Mutations in an antibody Fv modelled against a Cupriavidus monooxygenase

The target was an antibiotic biosynthesis monooxygenase from an unclassified Cupriavidus.

Target sequence: MKPIAIIATITADPGAEAAVRDALMTAVPLVRQEPGCERYELLADIVNERSYVMVERWHSESDLEAHTKSPAFTQLASALAGIAKLSISRLTPMA

Starting Fv, numbered sequentially along each chain: VH: EVQLQQSGPELEKPGASVKISCKASGYDFTSFFMNWVKQSNGKSLEWIGNILIIIDITSYNQKFKGRATLTVDKSSSTAYMQLKSLTSEDSAVYYCARDLRGTLSAGYWGQGTTLTVSS VL: DIQMTQSPASLSASVGETVTITCRASKNINKYLAWYQQKQGKSPQLLVYNSKNLAEGVPSRFSGSGSGTQFSLKINSLQPEDFGSYYCQHSYNPPFTFGGGTKLEIK

Predicted structure:
Amino acid sequence: MKPIAIIATITADPGAEAAVRDALMTAVPLVRQEPGCERYELLADIVNERSYVMVERWHSESDLEAHTKSPAFTQLASALAGIAKLSISRLTPMA
Amino acid sequence: EVQLQQSGPELEKPGASVKISCKASGYDFTSFFMNWVKQSNGKSLEWIGNILIIIDITSYNQKFKGRATLTVDKSSSTAYMQLKSLTSEDSAVYYCARDLRGTLSAGYWGQGTTLTVSS
Amino acid sequence: DIQMTQSPASLSASVGETVTITCRASKNINKYLAWYQQKQGKSPQLLVYNSKNLAEGVPSRFSGSGSGTQFSLKINSLQPEDFGSYYCQHSYNPPFTFGGGTKLEIK
Repeated sequence: MKPIAIIATITADPGAEAAVRDALMTAVPLVRQEPGCERYELLADIVNERSYVMVERWHSESDLEAHTKSPAFTQLASALAGIAKLSISRLTPMA
Repeated sequence: EVQLQQSGPELEKPGASVKISCKASGYDFTSFFMNWVKQSNGKSLEWIGNILIIIDITSYNQKFKGRATLTVDKSSSTAYMQLKSLTSEDSAVYYCARDLRGTLSAGYWGQGTTLTVSS
Repeated sequence: DIQMTQSPASLSASVGETVTITCRASKNINKYLAWYQQKQGKSPQLLVYNSKNLAEGVPSRFSGSGSGTQFSLKINSLQPEDFGSYYCQHSYNPPFTFGGGTKLEIK
């Protein structure tokens, strides 16, 4: 069992900030109920109003894989398609 | 304008592999799901799988898992579907399809690629 | 996997009639259902997404309805170009399965 951490940076296209924020806000309570979700925290960049960060912790890679096929992830990915850019870091927790 | 141009017809023997291409143009290739769909006998539609290109995550219909492989070449904006260990049941028309903005409904379809598997 | 049961499998109707095609999901899929039209020899074309939203360029005589597990596509005042095959598909979560199809034929 190896926990995995995710840092996702989501940058809204100009004019899509509210739609991206609303999609991310909708996903948070749903994802937090998924098996193995230990952390799912949405952060807004203080300076760049188009930039958001999702900080995640999953109990295992298997739980993360199941998450990528969940209804909440499926609908979030759909809502962001074409209106945002994503950068994903997959990380091993060390402390 | 969004266009999906698929590779031409394929004729194969049982046991072989095939790789069908789908060249995309007119949009940001990495920002959308690309789906693959099989149509048998001009009737039954089956979702093979999709790929979320920006983070390279794939999902497969269990019926095709282990035989179908979905890949992309971002530099040429081309999606690929490889199907191995072919049988006559794989004879069908295969489509690539891109979802509409903001939904997982395929608004743009390739022209289809006919695969014939025969002895 | 979520099974989509589509009915009827075939339907004969005359130009000007109103028809309804139904689709039932084996689990609650919220609004996440699409309808496609396919004319013979052509690729499928999206008619309706998210249960009730018409795709660009689709005539208003088409309408989708339903949520949860029961969904319908209604075609008012059939036109000659409406004959062909119709498919539902859910998009709730993978795999995104299709209904078995409905062939709409001229009477």

All structures and outcomes here are model predictions, with no experimental measurement behind them.

Trial 1 put isoleucine in place of VH Gly102 and leucine in place of VL Phe96. Predicted affinity was much lower than for the starting design, which remained the running best. In CDR-H3, the Gly102 backbone had hydrogen-bonded to target Ser78, while Phe96 in CDR-L3 had rested on target Thr74. The mutant could not be placed reliably, and the pair left open which mutation mattered.

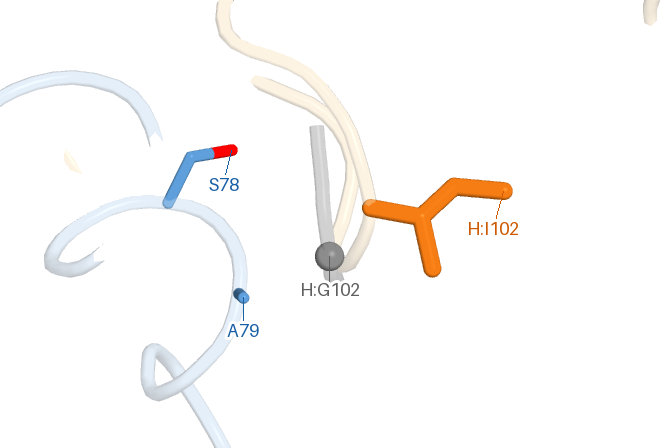
Isoleucine in place of VH Gly102 near target Ser78 and Ala79, with the old side chain gray, the new one orange and target residues blue. In every panel, a dashed line is a polar contact in that particular model; the text counts only contacts that most of the models share.

Trial 2 tried glycine in place of both VH Leu52 and VL Tyr92, and computed binding went down. Leu52 in CDR-H2 had only grazed target Ala77, and glycine made no lasting contact. Position 92 in CDR-L3 still hydrogen-bonded to the target through its backbone but lost its packing on target Pro71. Either missing side chain could have contributed.

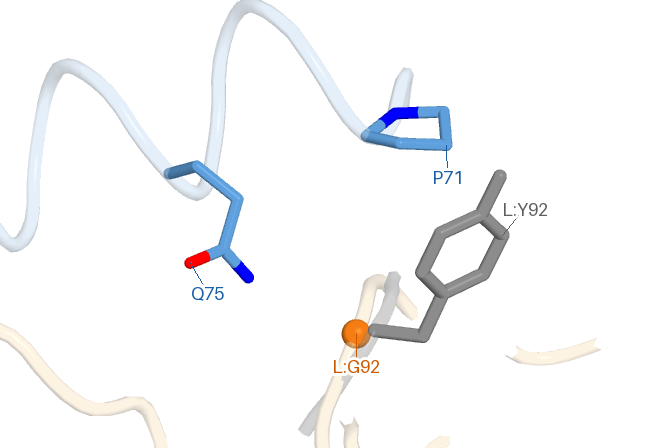
Glycine in place of VL Tyr92, with target Pro71 and Gln75.

In trial 3, glutamine in place of VL Tyr32 was computed to be unfavorable. This CDR-L1 ring had lain against target Gln75. Glutamine hydrogen-bonded to that residue instead, but the backbone of VL Ser91 lost its own bond to Gln75. A flexible amide was apparently a poor substitute for the flat ring.

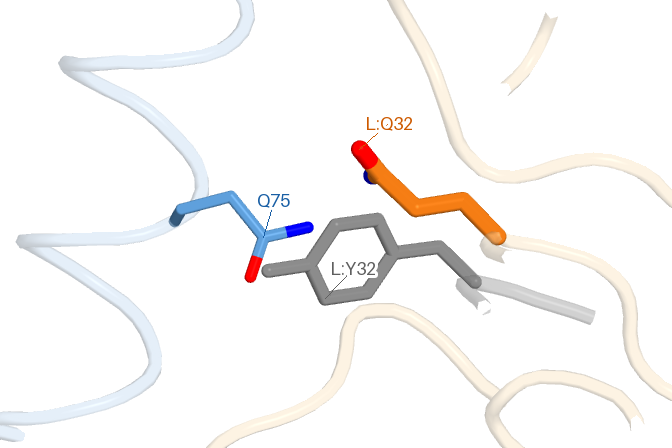
Glutamine in place of VL Tyr32, with target Gln75.

Trial 4 tested isoleucine in place of VH Gly102 alone, and the predicted effect was strongly negative. Again no dependable pose emerged, so this mutation was enough to account for trial 1. With the backbone so close to target Ser78, a branched side chain may have lacked room, or prevented a loop shape that glycine allowed.

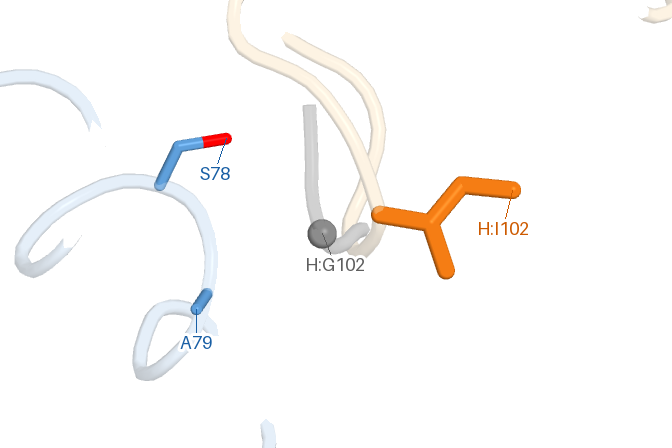
Isoleucine in place of VH Gly102, with target Ser78 and Ala79.

Trial 5 combined leucine in place of VH Ile57 with valine in place of VL Pro94. Predicted affinity was lower. Leucine in CDR-H2 covered target Thr68 and Phe73 just as isoleucine had. Valine in CDR-L3 stayed against target Lys69 and added a backbone hydrogen bond to it. These contacts did not explain the drop, although losing proline's rigidity may have mattered.

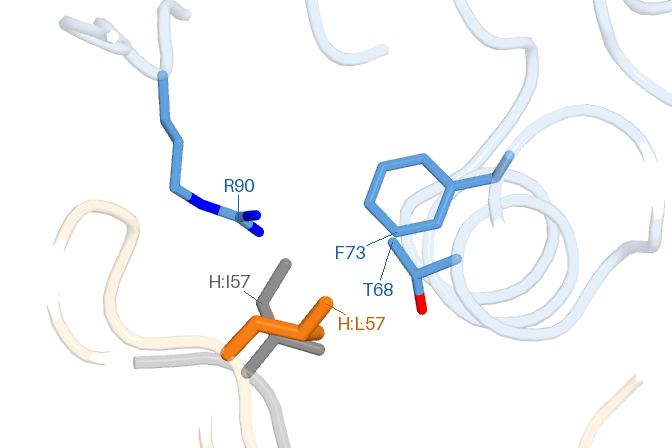
Leucine in place of VH Ile57, with target Thr68, Phe73 and Arg90.

With tryptophan in place of VL Tyr32 in trial 6, computed binding fell. The larger ring still lay on target Gln75, but, as with glutamine, the VL Ser91 bond to Gln75 disappeared, as did the packing of VH Arg101 on target Gly82. Tyrosine's particular size and shape seemed to matter more than aromatic character alone.

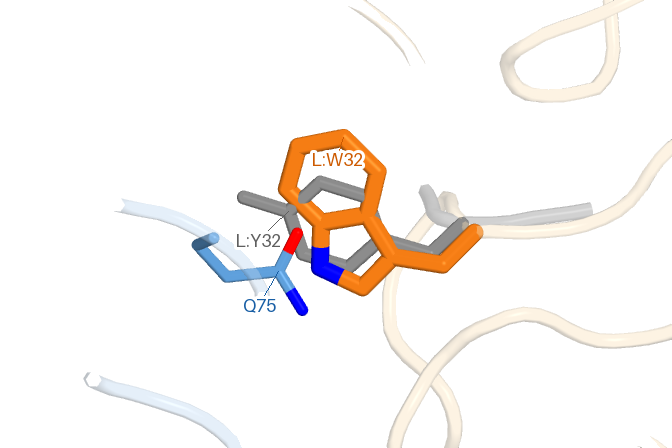
Tryptophan in place of VL Tyr32, with target Gln75.

Trial 7 placed asparagine in place of VH Phe33, leaving predicted affinity about the same and the running best unchanged. The CDR-H1 ring had touched target Ala77, whereas asparagine found no consistent partner. That small hydrophobic contact apparently contributed little.

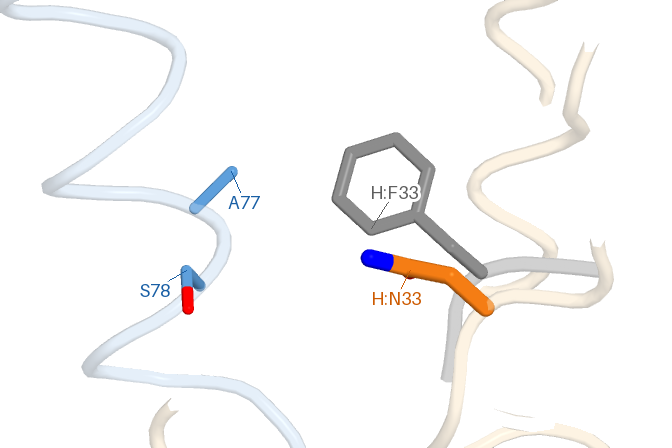
Asparagine in place of VH Phe33, with target Ala77 and Ser78.

In trial 8, histidine in place of VH Arg101 sent computed binding sharply down. From CDR-H3, arginine had lain against target Gly82 and hydrogen-bonded to its backbone. The mutant's position on the target was uncertain, but histidine, being shorter and mostly uncharged, plausibly could not engage that loop in the same way.

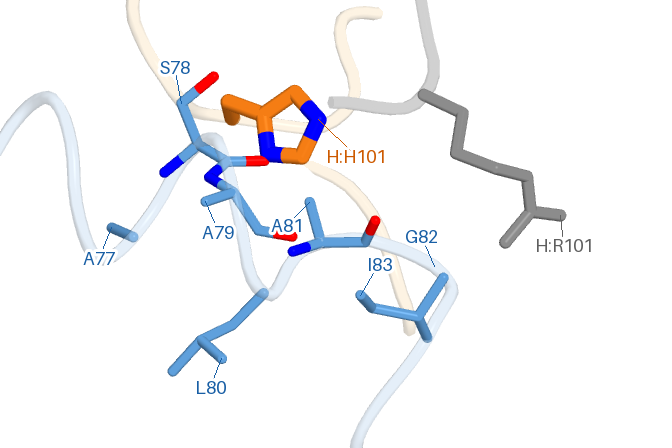
Histidine in place of VH Arg101, laid onto the earlier design's pose, with target residues Ala77 through Ile83.

Trial 9 introduced tryptophan in place of VH Leu52. Predicted affinity was higher, and this became the running best. Where leucine had just brushed target Ala77, the indole reached Phe73, Ala77 and Leu80 on the target's helix and Leu86 on its neighboring strand. Filling this hydrophobic patch probably outweighed the lost contact between VH Phe32 and target Ala81.

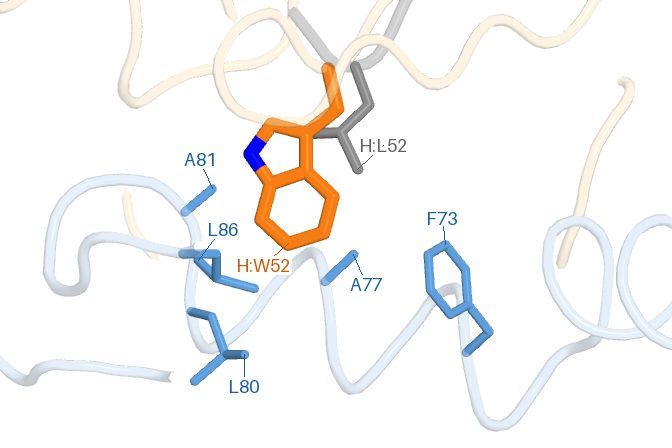
Tryptophan in place of VH Leu52, with target Phe73, Ala77, Leu80, Ala81 and Leu86.

Trial 10, now carrying VH Trp52, added phenylalanine in place of VL Tyr92 and methionine in place of VL Pro94. The predicted effect was negative. Phenylalanine kept tyrosine's contacts, and methionine gained a backbone bond to target Lys69. However, VL Asn93 lost its bond to that residue's backbone, and VH Lys65 came near the like-charged Lys69. A shift in CDR-L3 may have been responsible.

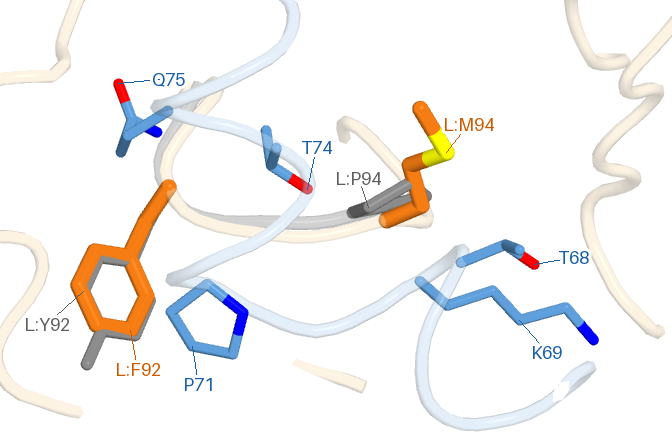
Phenylalanine in place of VL Tyr92 and methionine in place of VL Pro94, with target Thr68, Lys69, Pro71, Thr74 and Gln75.

Trial 11 put isoleucine in place of VH Gly102 in the Trp52 design, and it was computed to be highly unfavorable. This time contacts could be read: the backbone bond to target Ser78 gave way to a glancing touch, VH Trp52 left target Leu80, and VH Arg101 left target Gly82. This fitted the idea that added bulk displaced the loop.

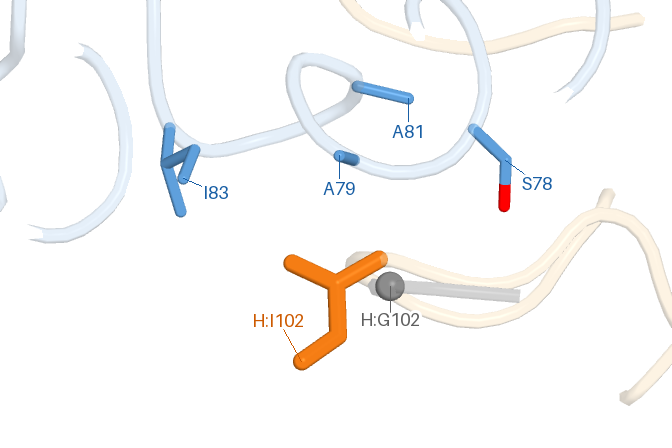
Isoleucine in place of VH Gly102, with target Ser78, Ala79, Ala81 and Ile83.

Trial 12 paired leucine in place of VH Phe32 with aspartate in place of VL Pro94. Predicted affinity was far lower. Leucine in CDR-H1 kept the contact with target Gly82 and added Ala81. Aspartate sat against target Lys69 without forming a salt bridge. Hydrogen bonds from VH Ser31 to target Lys85 and from VL Asn93 to Lys69 vanished, so both regions were disturbed and neither mutation could be singled out.

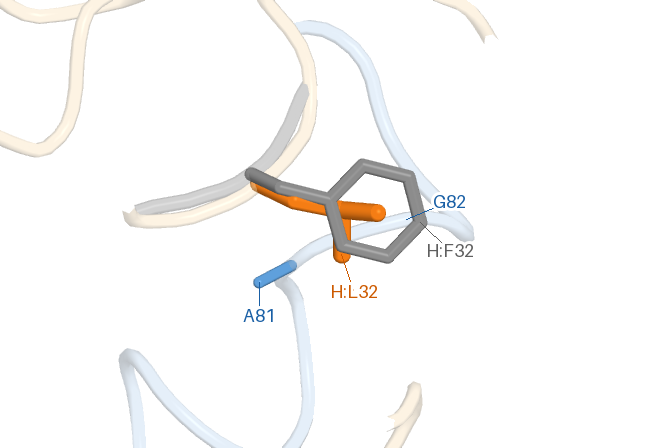
Leucine in place of VH Phe32, with target Ala81 and Gly82.

In trial 13, glutamine in place of VL Tyr32 came with valine in place of VL Pro94, and computed binding decreased. Glutamine only skimmed target Thr74 and Gln75, while valine again made a backbone bond to target Lys69. VL Ser91 lost its bond to Gln75, and VH Gly102 and Thr103 lost theirs to target Ser78, suggesting a looser hold on the helix.

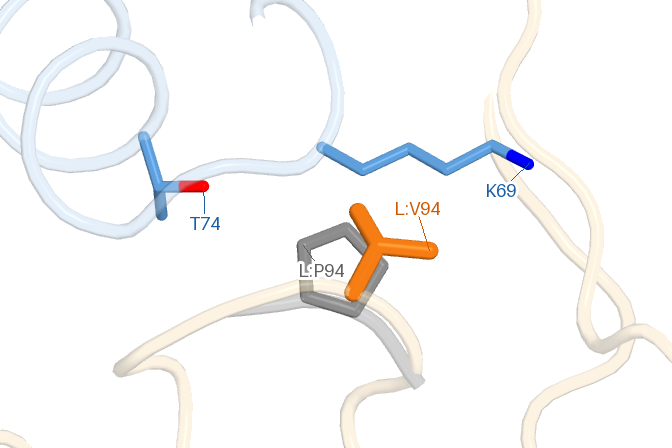
Valine in place of VL Pro94, with target Lys69 and Thr74.

Trial 14 used leucine in place of VH Ile55 and isoleucine in place of VH Thr103. The pair was computed to be unfavorable. Leucine in CDR-H2 retained target Leu86 and Ile88 and added Ser87, but position 103 in CDR-H3 lost its backbone bond to target Ser78. VH Trp52 also slipped off target Leu80. The wider strand contact seemingly did not offset such losses.

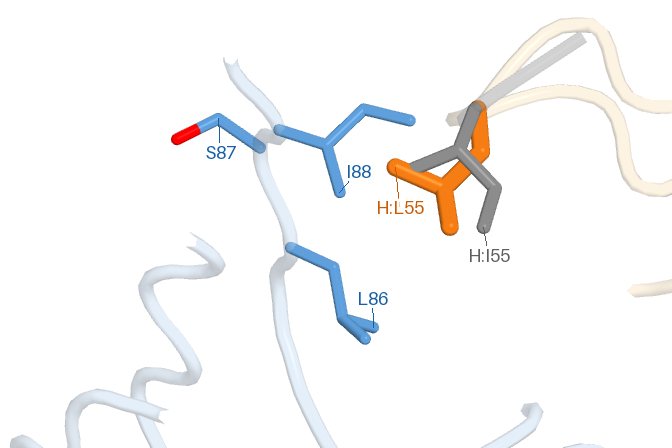
Leucine in place of VH Ile55, with target Leu86, Ser87 and Ile88.

For trial 15, lysine in place of VL Tyr92 had an essentially neutral predicted effect and was not carried forward. Lysine preserved both the packing on target Pro71 and the backbone bond to target Gln75. Its long aliphatic stem could presumably stand in for the ring.

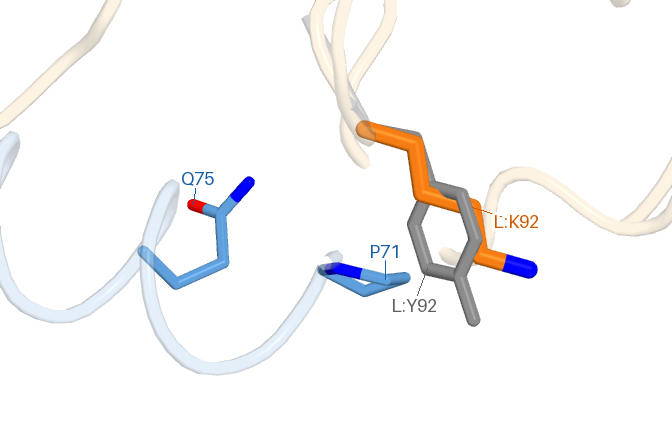
Lysine in place of VL Tyr92, with target Pro71 and Gln75.

With asparagine in place of VH Phe32 in trial 16, predicted affinity was lower. The ring had pressed on target Gly82, whereas the small amide hardly reached Ala81 or Gly82. VH Arg101 also came away from Gly82, and VH Thr103 lost its bond to target Ser78, so phenylalanine may have been supporting CDR-H3 too.

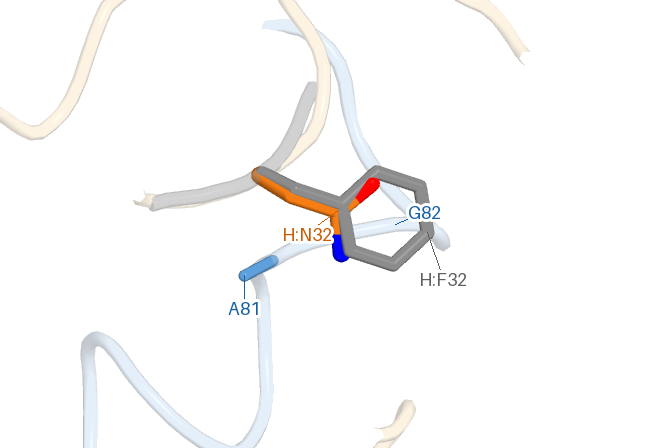
Asparagine in place of VH Phe32, with target Ala81 and Gly82.

Trial 17 put arginine in place of VH Ser31 and leucine in place of VH Ile57. Computed binding went up, giving a new running best. In CDR-H1, arginine kept serine's backbone bond to target Gly82, traded the hydrogen bond to target Lys85 for packing on Ala84 and Lys85, and formed a salt bridge with target Asp13. VH Asp28 lost its salt bridge to Lys85. Leucine preserved the contacts with target Thr68 and Phe73, making arginine the likelier contributor, though neither was tested alone.

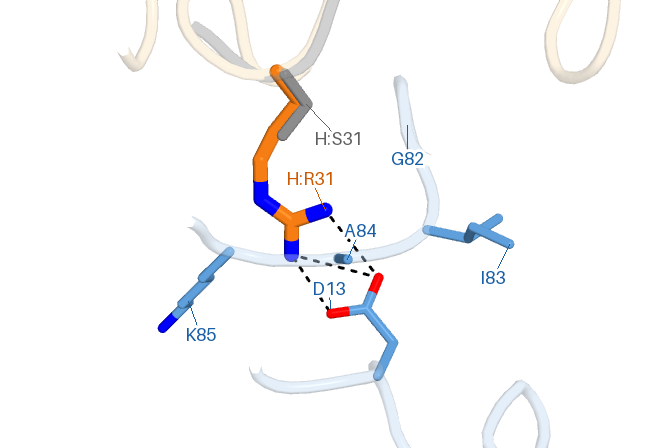
Arginine in place of VH Ser31, with target Asp13, Gly82, Ile83, Ala84 and Lys85.

The best design overall carried Arg31, Trp52 and Leu57 in VH, with VL unchanged. Its interface was modelled with confidence, and its predicted affinity was much higher than at the start.

Final sequence: VH: EVQLQQSGPELEKPGASVKISCKASGYDFTRFFMNWVKQSNGKSLEWIGNIWIIIDLTSYNQKFKGRATLTVDKSSSTAYMQLKSLTSEDSAVYYCARDLRGTLSAGYWGQGTTLTVSS VL: DIQMTQSPASLSASVGETVTITCRASKNINKYLAWYQQKQGKSPQLLVYNSKNLAEGVPSRFSGSGSGTQFSLKINSLQPEDFGSYYCQHSYNPPFTFGGGTKLEIK

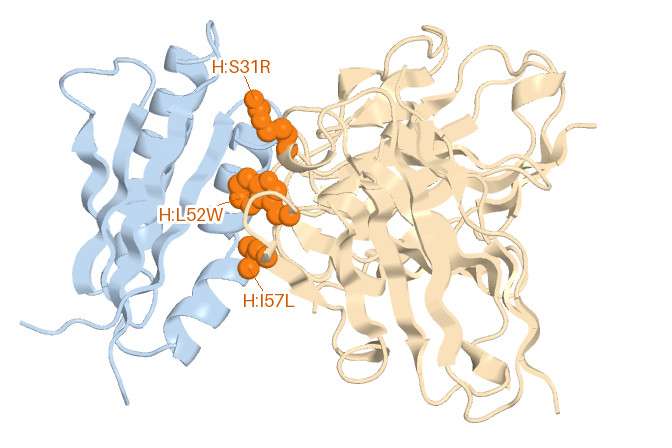
The final complex, with the target pale blue, the binder pale orange and side chains differing from the start as orange spheres.

Against this target, the predictions favored a large aromatic at VH 52 to fill the patch around target Phe73, Ala77, Leu80 and Leu86, flanked by aliphatic residues at VH 55 and 57. They probably also favored a long, positive side chain at VH 31, reaching target Asp13. They favored keeping VH Phe32 and Arg101 by the target's Gly82 loop, VH Gly102 beside target Ser78, and VL Tyr32 on target Gln75. VH 33 tolerated asparagine, and VL 92 tolerated lysine.

The clearest things to avoid were bulk at VH 102 and histidine at VH 101, followed by a small polar residue at VH 32 and glutamine or tryptophan at VL 32. Every design that replaced VL Pro94, beside target Lys69, also had lower predicted affinity, though each carried a second mutation.